# Shaping a nanobody for a mixed hydrophobic and charged surface

This site poses a problem of burial: a binder must cover methionine, isoleucine and aromatic side chains without stranding the nearby acidic groups away from water or a polar partner. The target is the Activator of Hsp90 ATPase homologue 1/2-like C-terminal domain-containing protein from Ruoffia, possibly just one domain of it. All structures and outcomes here are computed, not measured.

Target sequence: MDSHKDEHAHEHGHDHNHDHHHHSELDHLTHNHGIDIVLQGELNANIERVWEVLTSNEYVKQWFPELEFESLKAGGNLMFNSGDMHIDMMIYDVEVPSHLSFEWGEGNIVTFDLVSNDDLTTQLNYTQWIHHIDEEHSPKDVTGWLICMQKISAIIDNKPIPDTMELYNEYYDEVEQLIKKQTSAEFE

Starting nanobody: QVQLQESGGGLVQAGGSLRLSCAASGSIRNFIYIGWYRQAPGKEREQVAGITYHGKTNYADSVKGRFTISRDNDTVYLQMNSLKPEDTAVYYCAAYSLISPLPDYAPGYWGQGTQVTVSS

A model of the two together, with the target as the first chain:
């Protein structure tokens, strides 16, 4: 089925910097931008099935073992557990079966938007608003999410879940270059 | 480029107290999780306490009720009370700035360590 999962980062200026401000405040705003990173793919299932794989912990443990939805609702809890690290994060918004957003580390937001096509396929849109790009960690984070989307696709297609490190080696350089290109374009 | 530096170690009698500090430098300002770890000679390193960027704490059973982890901006503290000879170790702070779906193959950020010696 669909293998055209193109990745591209969208430059997203700080939403609140559209307001008119004094000269010094405007200068401050123009030097302090977050960006959106957007990943998109089409999945071979209806929207309700895609939602189930995305949000049911039975499936989440297959594509992101460290992650667990404790309470899938606005204001609910999302848990990340890796080795000794145990982090609770807030779920910001849930609109079943099409919209989910949650806290991702300090200051960042992950959003999934699902768009139903012909009742047979669903477009999965991942967006991460990254408050402050970290050149070392942001590409690893985004590559990890791209890998998750490949695993979700494999689960939906009833195929073996691919190896994480094989996918990392395949995609990391492309993701890193995408992020660098967006950062350069924003500040040129 | 992040560097962590522990301080506050030393020699103390059993039953005494010490307060360790861990300061960060470099460009990473927001650690999502910081832990205190210790390693005695011939033993494996173990976590004694951790704190998230939200301020939620956790403790090893061996130190619960005696040790308190706390945090402000870029500094993390470990208050160690009722110290025992068994607490003698090199204490390390470690910071984790990455949340990612990737396996935990990436090293955390570690300090150089500070010696705590508890005499009987």
């Amino acid at each position: 089925m669909d293998s055209h999962k193109d990745e591209h980062a969208h430059e997203h200026g700080h939403d609140h910097n559209h307001d008119h401000h004094h000269h010094s405040e405007l200068d401050h705003l123009t030097h302090n931008h977050g960006i959106d990173i957007v990943l998109q793919g089409e999945l071979n299932a209806n929207i309700e099935r895609v939602w189930e794989v995305l949000t049911s912990n039975e499936y989440v443990k297959q594509w992101f073992p460290e992650l667990e939805f404790e309470s899938l609702k606005a204001g609910g809890n999302l848990m990340f557990n890796s080795g000794d690290m145990h982090i609770d994060m807030m779920i910001y918004d849930v609109e079943v079966p099409s919209h989910l957003s949650f806290e991702w580390g300090e200051g960042n937001i992950v959003t999934f938007d699902l768009v139903s096509n012909d009742d047979l396929t669903t477009q999965l849109n991942y967006t991460q608003w990254i408050h402050h790009i970290d050149e070392e960690h942001s590409p690893k984070d985004v590559t990890g999410w791209l890998i998750c989307m490949q695993k979700i696709s494999a689960i939906i297609d009833n195929k073996p879940i691919p190896d994480t490190m094989e996918l990392y080696n395949e995609y990391y350089d492309e993701v890193e270059q995408l992020i660098k290109k967006q950062t350069s374009a924003e500040f040129e | 480029q992040v560097q962590l530096q522990e301080s506050g170690g030393g020699l103390v009698q059993a039953g005494g107290s010490l307060r360790l500090s861990c300061a960060a430098s470099g460009s990473i300002r927001n650690f999502i999780y910081i832990g205190w770890y210790r390693q005695a000679p011939g033993k494996e390193r173990e976590q004694v306490a951790g704190i998230t960027y939200h301020g939620k704490t956790n403790y090893a059973d061996s130190v619960k009720g005696r040790f308190t982890i706390s945090r402000d901006n870029d500094t993390v503290y470990l208050q160690m009370n009722s110290l025992k000879p068994e607490d003698t170790a090199v204490y390390y702070c470690a910071a984790y700035s990455l949340i990612s779906p990737l396996p935990d193959y990436a090293p955390g950020y570690w300090g150089q360590g500070t010696q705590v010696t508890v005499s009987s």

Numbering is sequential along each chain, without an antibody scheme. Residues belong to the nanobody unless assigned to the target. Its binding loops are CDR1, CDR2 and CDR3. Each design is built on and compared with the working design, the best so far, and replacements carry forward only when they improve on it.

## 1. Positions 53, 98 and 104

The replacements are Tyr53 to Arg, Leu98 to Thr and Asp104 to Glu. In CDR2, Tyr53 lies against target Ile87, Glu103, Gly105 and Glu106, hydrogen bonding to Glu103. In CDR3, Leu98 meets target His137 and Asp104 grazes target Ser82.

This variant is predicted to bind less strongly. Arg53 forms a salt bridge with target Glu106 but gives up the ring's other contacts, perhaps a poor exchange. Thr98 still meets target His137, while Glu104 finds no steady partner.

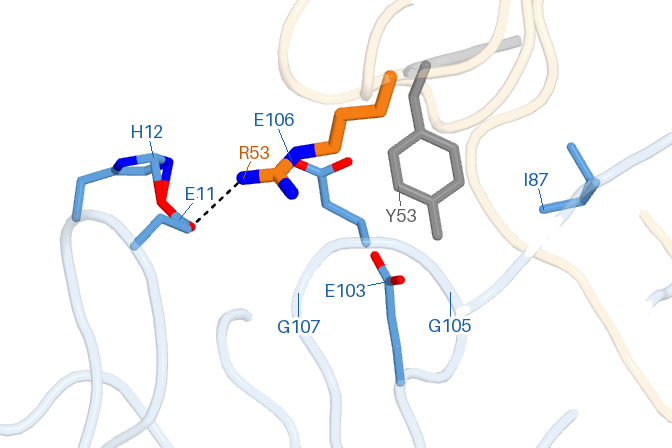
Tyr53 to Arg near target Ile87, Glu103 and Glu106, with the old side chain gray, the new one orange and target residues blue. The close-ups each come from a single predicted structure, whose polar contacts are dashed; the discussion ignores those that don't recur across predictions.

## 2. Position 104

Asp104, on the fringe by target Ser82, changes to Lys.

The computed verdict is reduced binding. The nanobody adopts a different pose, with Lys104 against target Met85 and Ile87. The charge reversal may encourage a less favorable placement.

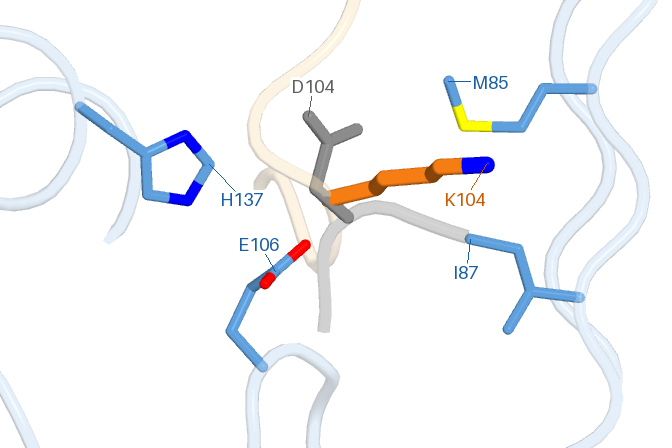
Asp104 to Lys near target Met85 and Ile87, with the old binder laid onto the new pose.

## 3. Positions 33, 102 and 105

This design combines Tyr33 to Lys, Leu102 to Gly and Tyr105 to Thr. Tyr33, in CDR1, covers target Asp84 and Met85 and hydrogen bonds to the former's backbone. In CDR3, Leu102 rests on target Lys140, Gly144 and Tyr168, while Tyr105 brushes target Met165.

The modelled interface is much less stable, and no reliable pose emerges. Stripping hydrophobic surface from two loops at once is a plausible cause.

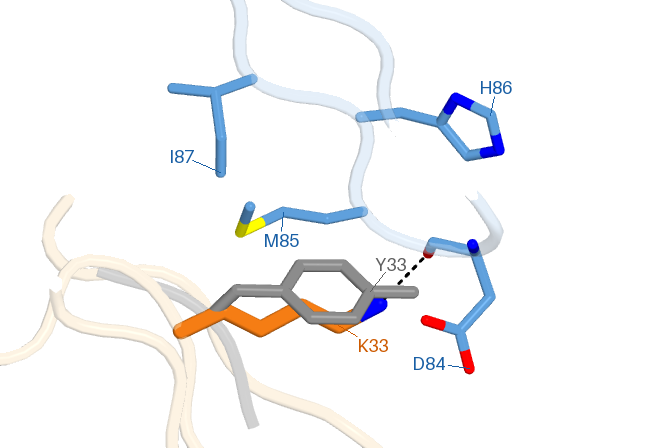
Tyr33 to Lys, with target Asp84, Met85, His86 and Ile87.

## 4. Position 101

Pro101 to Leu alters a CDR3 residue nestled among target Phe64, Gly144, Trp145 and Cys148.

The variant is expected to bind about as strongly, so proline stays. Leucine keeps target Phe64 and Cys148, trading the other contacts for Thr164. This pocket apparently accepts another nonpolar shape.

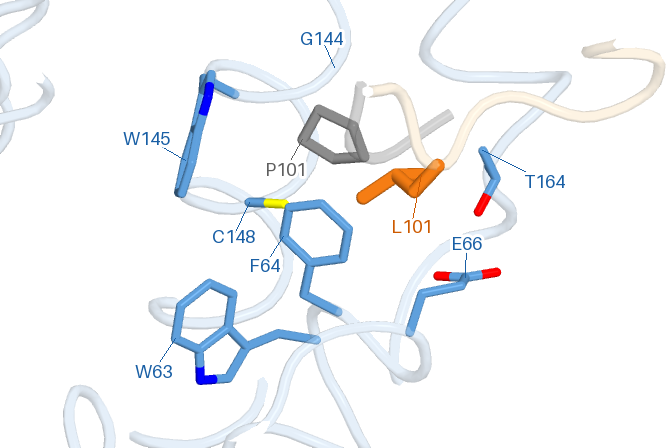
Pro101 to Leu, with target Phe64, Trp145, Cys148 and Thr164.

## 5. Positions 30, 32 and 101

Pro101 to Leu returns to the same pocket, alongside Asn30 to Arg and Ile32 to Tyr in CDR1. Asn30 skims target Glu106, and Ile32 contacts target Met85 and Ile87.

The predicted verdict is greatly reduced binding, without a dependable pose. Since Leu101 is tolerated alone, suspicion falls on the CDR1 replacements or the combination. Tyrosine may be too bulky at position 32.

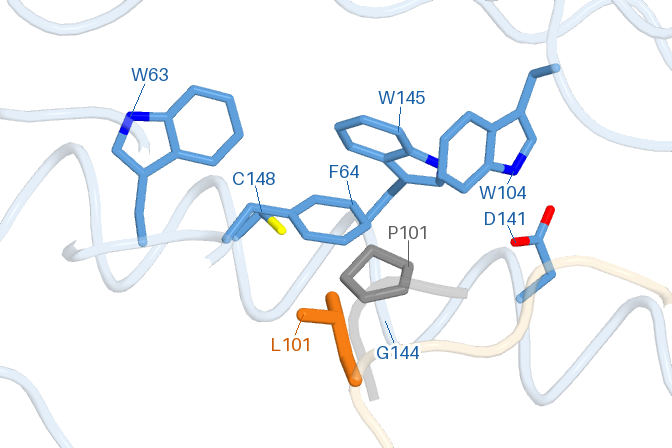
Pro101 to Leu, with target Phe64, Trp104, Trp145 and Cys148.

## 6. Positions 33, 96 and 102

The replacements are Tyr33 to Phe, Tyr96 to Phe and Leu102 to His. Both tyrosines touch target Met85, Tyr33 also bonds to the target Asp84 backbone, and Leu102 lies by target Gly144 and Tyr168.

The interface is predicted to be far less stable, with no trustworthy placement. Losing two hydroxyls or putting a polar ring at position 102 could be responsible.

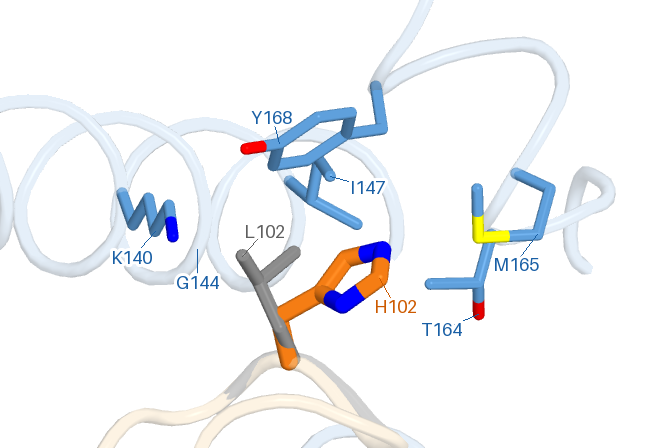
Leu102 to His, with target Lys140, Gly144 and Tyr168.

## 7. Positions 52, 53 and 56

CDR2 receives Thr52 to Ser, Tyr53 to Phe and Lys56 to Arg. Thr52 grazes target His86 and Ile87, Tyr53 spans target Ile87 and the Glu103 region, and Lys56 pairs with target Asp88.

This variant is predicted to bind more strongly and becomes the working design. Ser52 settles against target Ile87. Phe53 keeps the ring's packing without the hydrogen bond, and Arg56 retains the salt bridge while adding target His86 and Ile87. Tyr33 gains those two contacts too, although Tyr109 loses its hold on target Glu136 and His137. Closer packing may explain the gain, but no single replacement can be credited.

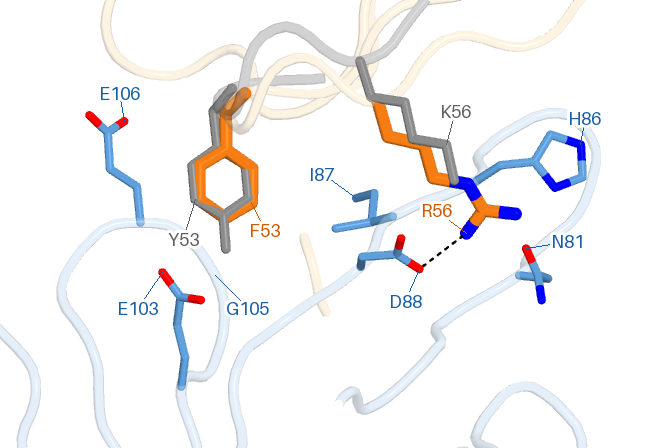
Tyr53 to Phe and Lys56 to Arg, with target His86, Ile87, Asp88 and Glu103.

## 8. Positions 58, 99 and 101

This design combines Asn58 to Leu, Ile99 to Gln and Pro101 to Arg. Asn58, in CDR2, touches target His86. Ile99, in CDR3, sits against target Phe80, Met89 and Trp104, and the Pro101 pocket now includes target Trp104 and Asp141.

The computed verdict is sharply reduced binding, and the pose is uncertain. Glutamine and arginine would probably be costly to bury in such nonpolar surroundings.

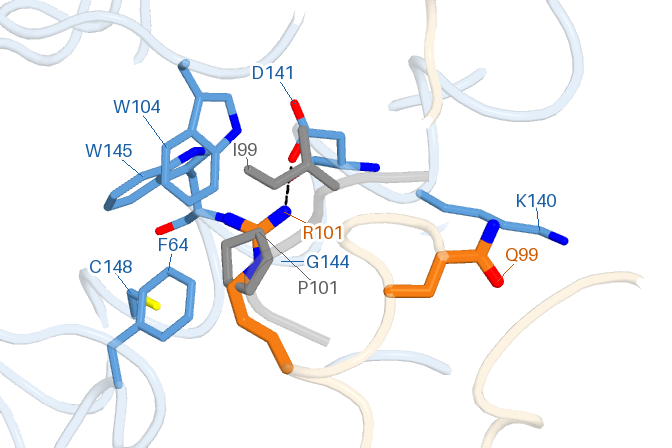
Pro101 to Arg and Ile99 to Gln, with target Phe64, Trp104 and Trp145.

## 9. Positions 58, 99 and 102

The replacements are Asn58 to Tyr beside target His86, Ile99 to Arg against target Phe80, Met89 and Trp104, and Leu102 to Asn by target Gly144 and Tyr168.

The modelled interface is much less stable and lacks a convincing pose. Two hydrophobic contacts turn polar, a likely cause, though Tyr58 may contribute.

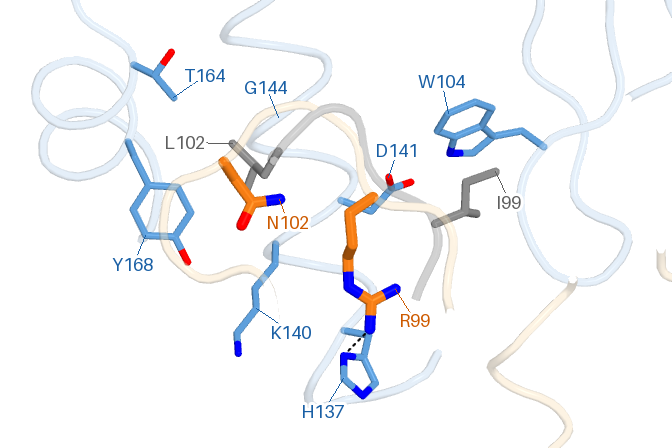
Ile99 to Arg and Leu102 to Asn, with target Trp104, Gly144 and Tyr168.

## 10. Positions 29, 52 and 101

Arg29 to Thr in CDR1 joins Ser52 to Arg and Pro101 to Gln. Arg29 brushes target Glu106, Ser52 touches target Ile87, and Pro101 occupies the pocket by target Phe64 and Trp145.

This variant is expected to bind far less strongly, and no pose is secure. Arginine may crowd position 52, while glutamine brings an amide to a largely nonpolar pocket.

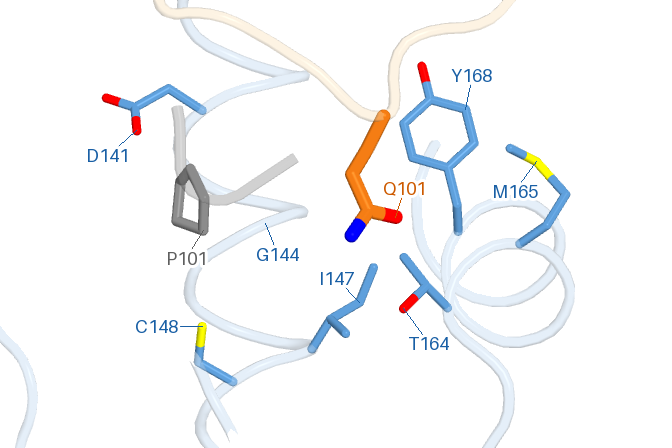
Pro101 to Gln near target Gly144, Ile147 and Cys148, with the variant laid onto the earlier design's pose.

## 11. Positions 56, 96 and 99

The replacements are Arg56 to Asn, Tyr96 to Gln and Ile99 to Lys. Arg56 pairs with target Asp88, Tyr96 touches target Met85, and Ile99 meets target Phe80, Met89 and Trp104.

The predicted verdict is greatly reduced binding, with no reliable placement. A charge at position 99 is a plausible culprit, although the ring at 96 and the salt bridge are removed with it.

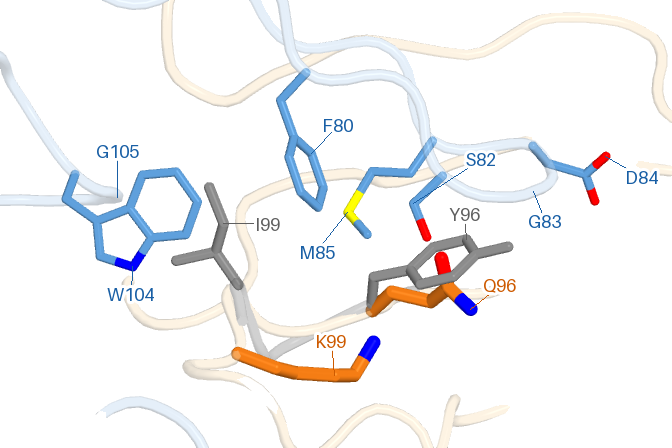
Ile99 to Lys and Tyr96 to Gln near target Phe80, Met85 and Trp104, with the variant laid onto the earlier design's pose.

## 12. Positions 52, 53 and 105

This design combines Ser52 to Glu, Phe53 to Val and Tyr105 to Phe. Ser52 and Phe53 share target Ile87, and the ring also covers target Glu103, Gly105 and Glu106. Tyr105 has no steady contact.

The interface is computed to be far less stable. The pose shifts, Glu52 lies close to the like-charged target Asp88, and Val53 reaches only target Glu106. Repulsion and lost coverage probably outweigh the new packing of Phe105 on target Met165 and Tyr168.

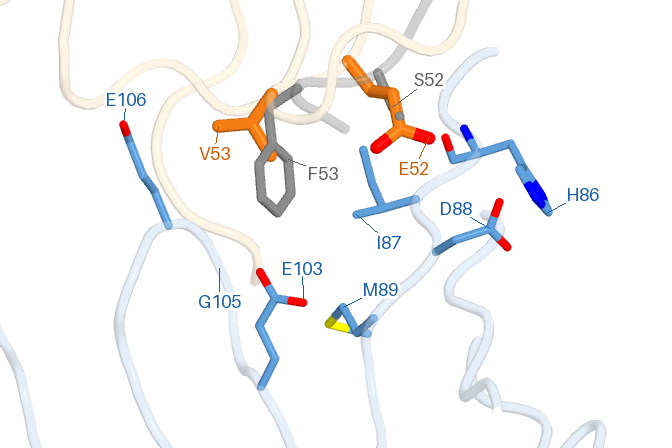
Phe53 to Val and Ser52 to Glu, with target Ile87, Asp88 and Glu106.

## 13. Position 98

Leu98 to Gly removes a CDR3 side chain that rests on target His137.

The variant is predicted to bind more strongly and becomes the working design. Gly98 only grazes target Met85 and His137. However, Ile99 gains target Met85 as Ile32 loses it, and Ser100 regains a hydrogen bond to the target Lys140 backbone. Glycine's small size or backbone freedom may let its neighbors settle better.

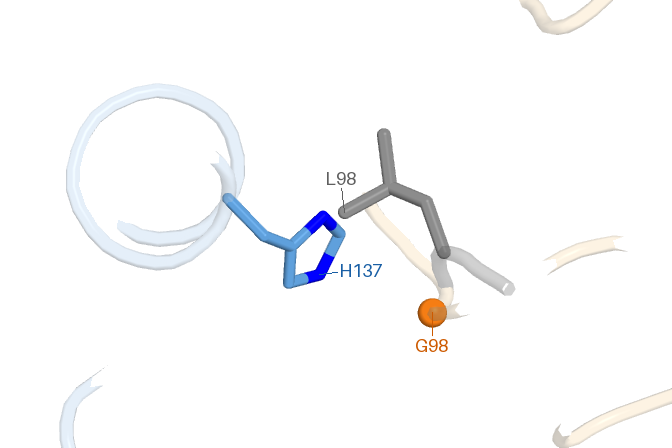
Leu98 to Gly, with target His137.

## 14. Positions 56, 104 and 109

The replacements are Arg56 to Asn, Asp104 to Arg and Tyr109 to Lys. Arg56 contacts target His86, Ile87 and Asp88. Asp104 skims target Ser82 and Gly83, while Tyr109, in CDR3, has no steady partner.

The computed verdict is improved binding, and all three enter the working design. Lys109 forms a salt bridge with target Glu136, whereas Asn56 and Arg104 make no lasting contact. Ser97 gains a hydrogen bond to target Asp134, and framework Tyr37 takes over from Tyr33 at the target Asp84 backbone. The new charge pair may help, but its effect is not isolated. The bridge to target Asp88 appears dispensable, pointing to positions 96 and 99 in design 11.

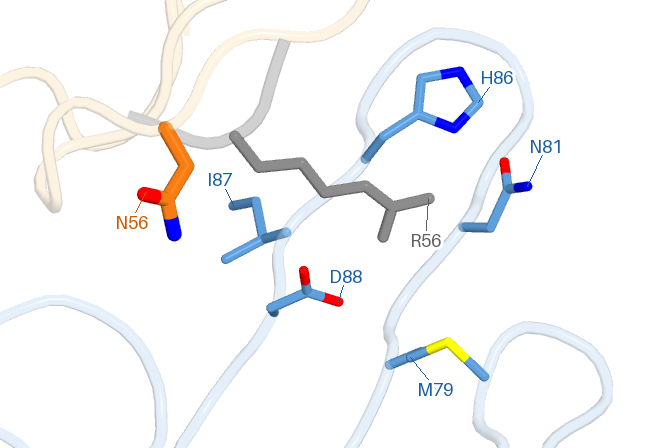
Arg56 to Asn, with target His86, Ile87 and Asp88.

## 15. Positions 54, 98 and 100

This design combines His54 to Lys, Gly98 to Ser and Ser100 to Tyr. His54, in CDR2, hydrogen bonds to target Glu103, and Ser100 to the target Lys140 backbone. Gly98 brushes target Met85 and His137.

The modelled interface is much less stable, with no credible pose. Added bulk may crowd CDR3, and both hydrogen bonds are at risk.

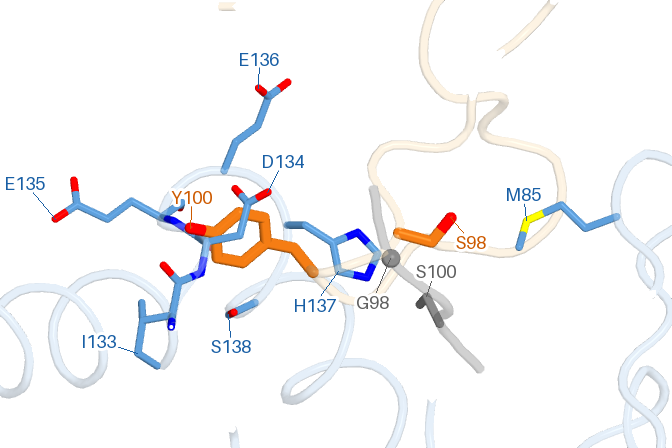
Ser100 to Tyr and Gly98 to Ser near target Glu136 and His137, with the variant laid onto the earlier design's pose.

## What the predictions favor

Design 14 is the best overall, with a confidently modelled interface and far stronger predicted binding than the start. It carries Ser52, Phe53, Asn56, Gly98, Arg104 and Lys109.

Final nanobody: QVQLQESGGGLVQAGGSLRLSCAASGSIRNFIYIGWYRQAPGKEREQVAGISFHGNTNYADSVKGRFTISRDNDTVYLQMNSLKPEDTAVYYCAAYSGISPLPRYAPGKWGQGTQVTVSS

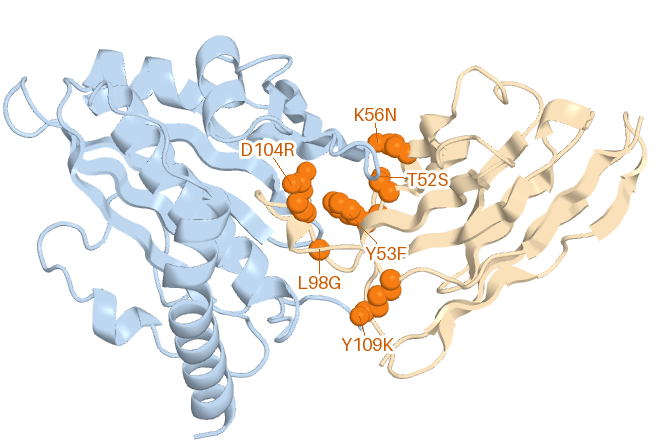
The final complex, with the target pale blue, the binder pale orange and side chains that differ from the start as orange spheres.

The predictions favor a nonpolar CDR3 core: Ile99 against target Phe80, Met89 and Trp104, proline or leucine at 101 by target Phe64 and Cys148, and Leu102 against target Tyr168. Glycine is preferred just before this core, at 98. Ile32, Tyr33 and Tyr96 cover the target's Met85 region, and CDR2 does best with a small residue at 52 and an aromatic ring at 53.

Polar partners complete the modelled interface: His54 for target Glu103, Ser97 for target Asp134, Ser100 for the target Lys140 backbone and Lys109 for target Glu136.

The predictions discourage polar or charged side chains at 99, 101 and 102, an acid near target Asp88, and added bulk at 32 or 100. These warnings all come from combined replacements, so they are less certain than the preference for Gly98.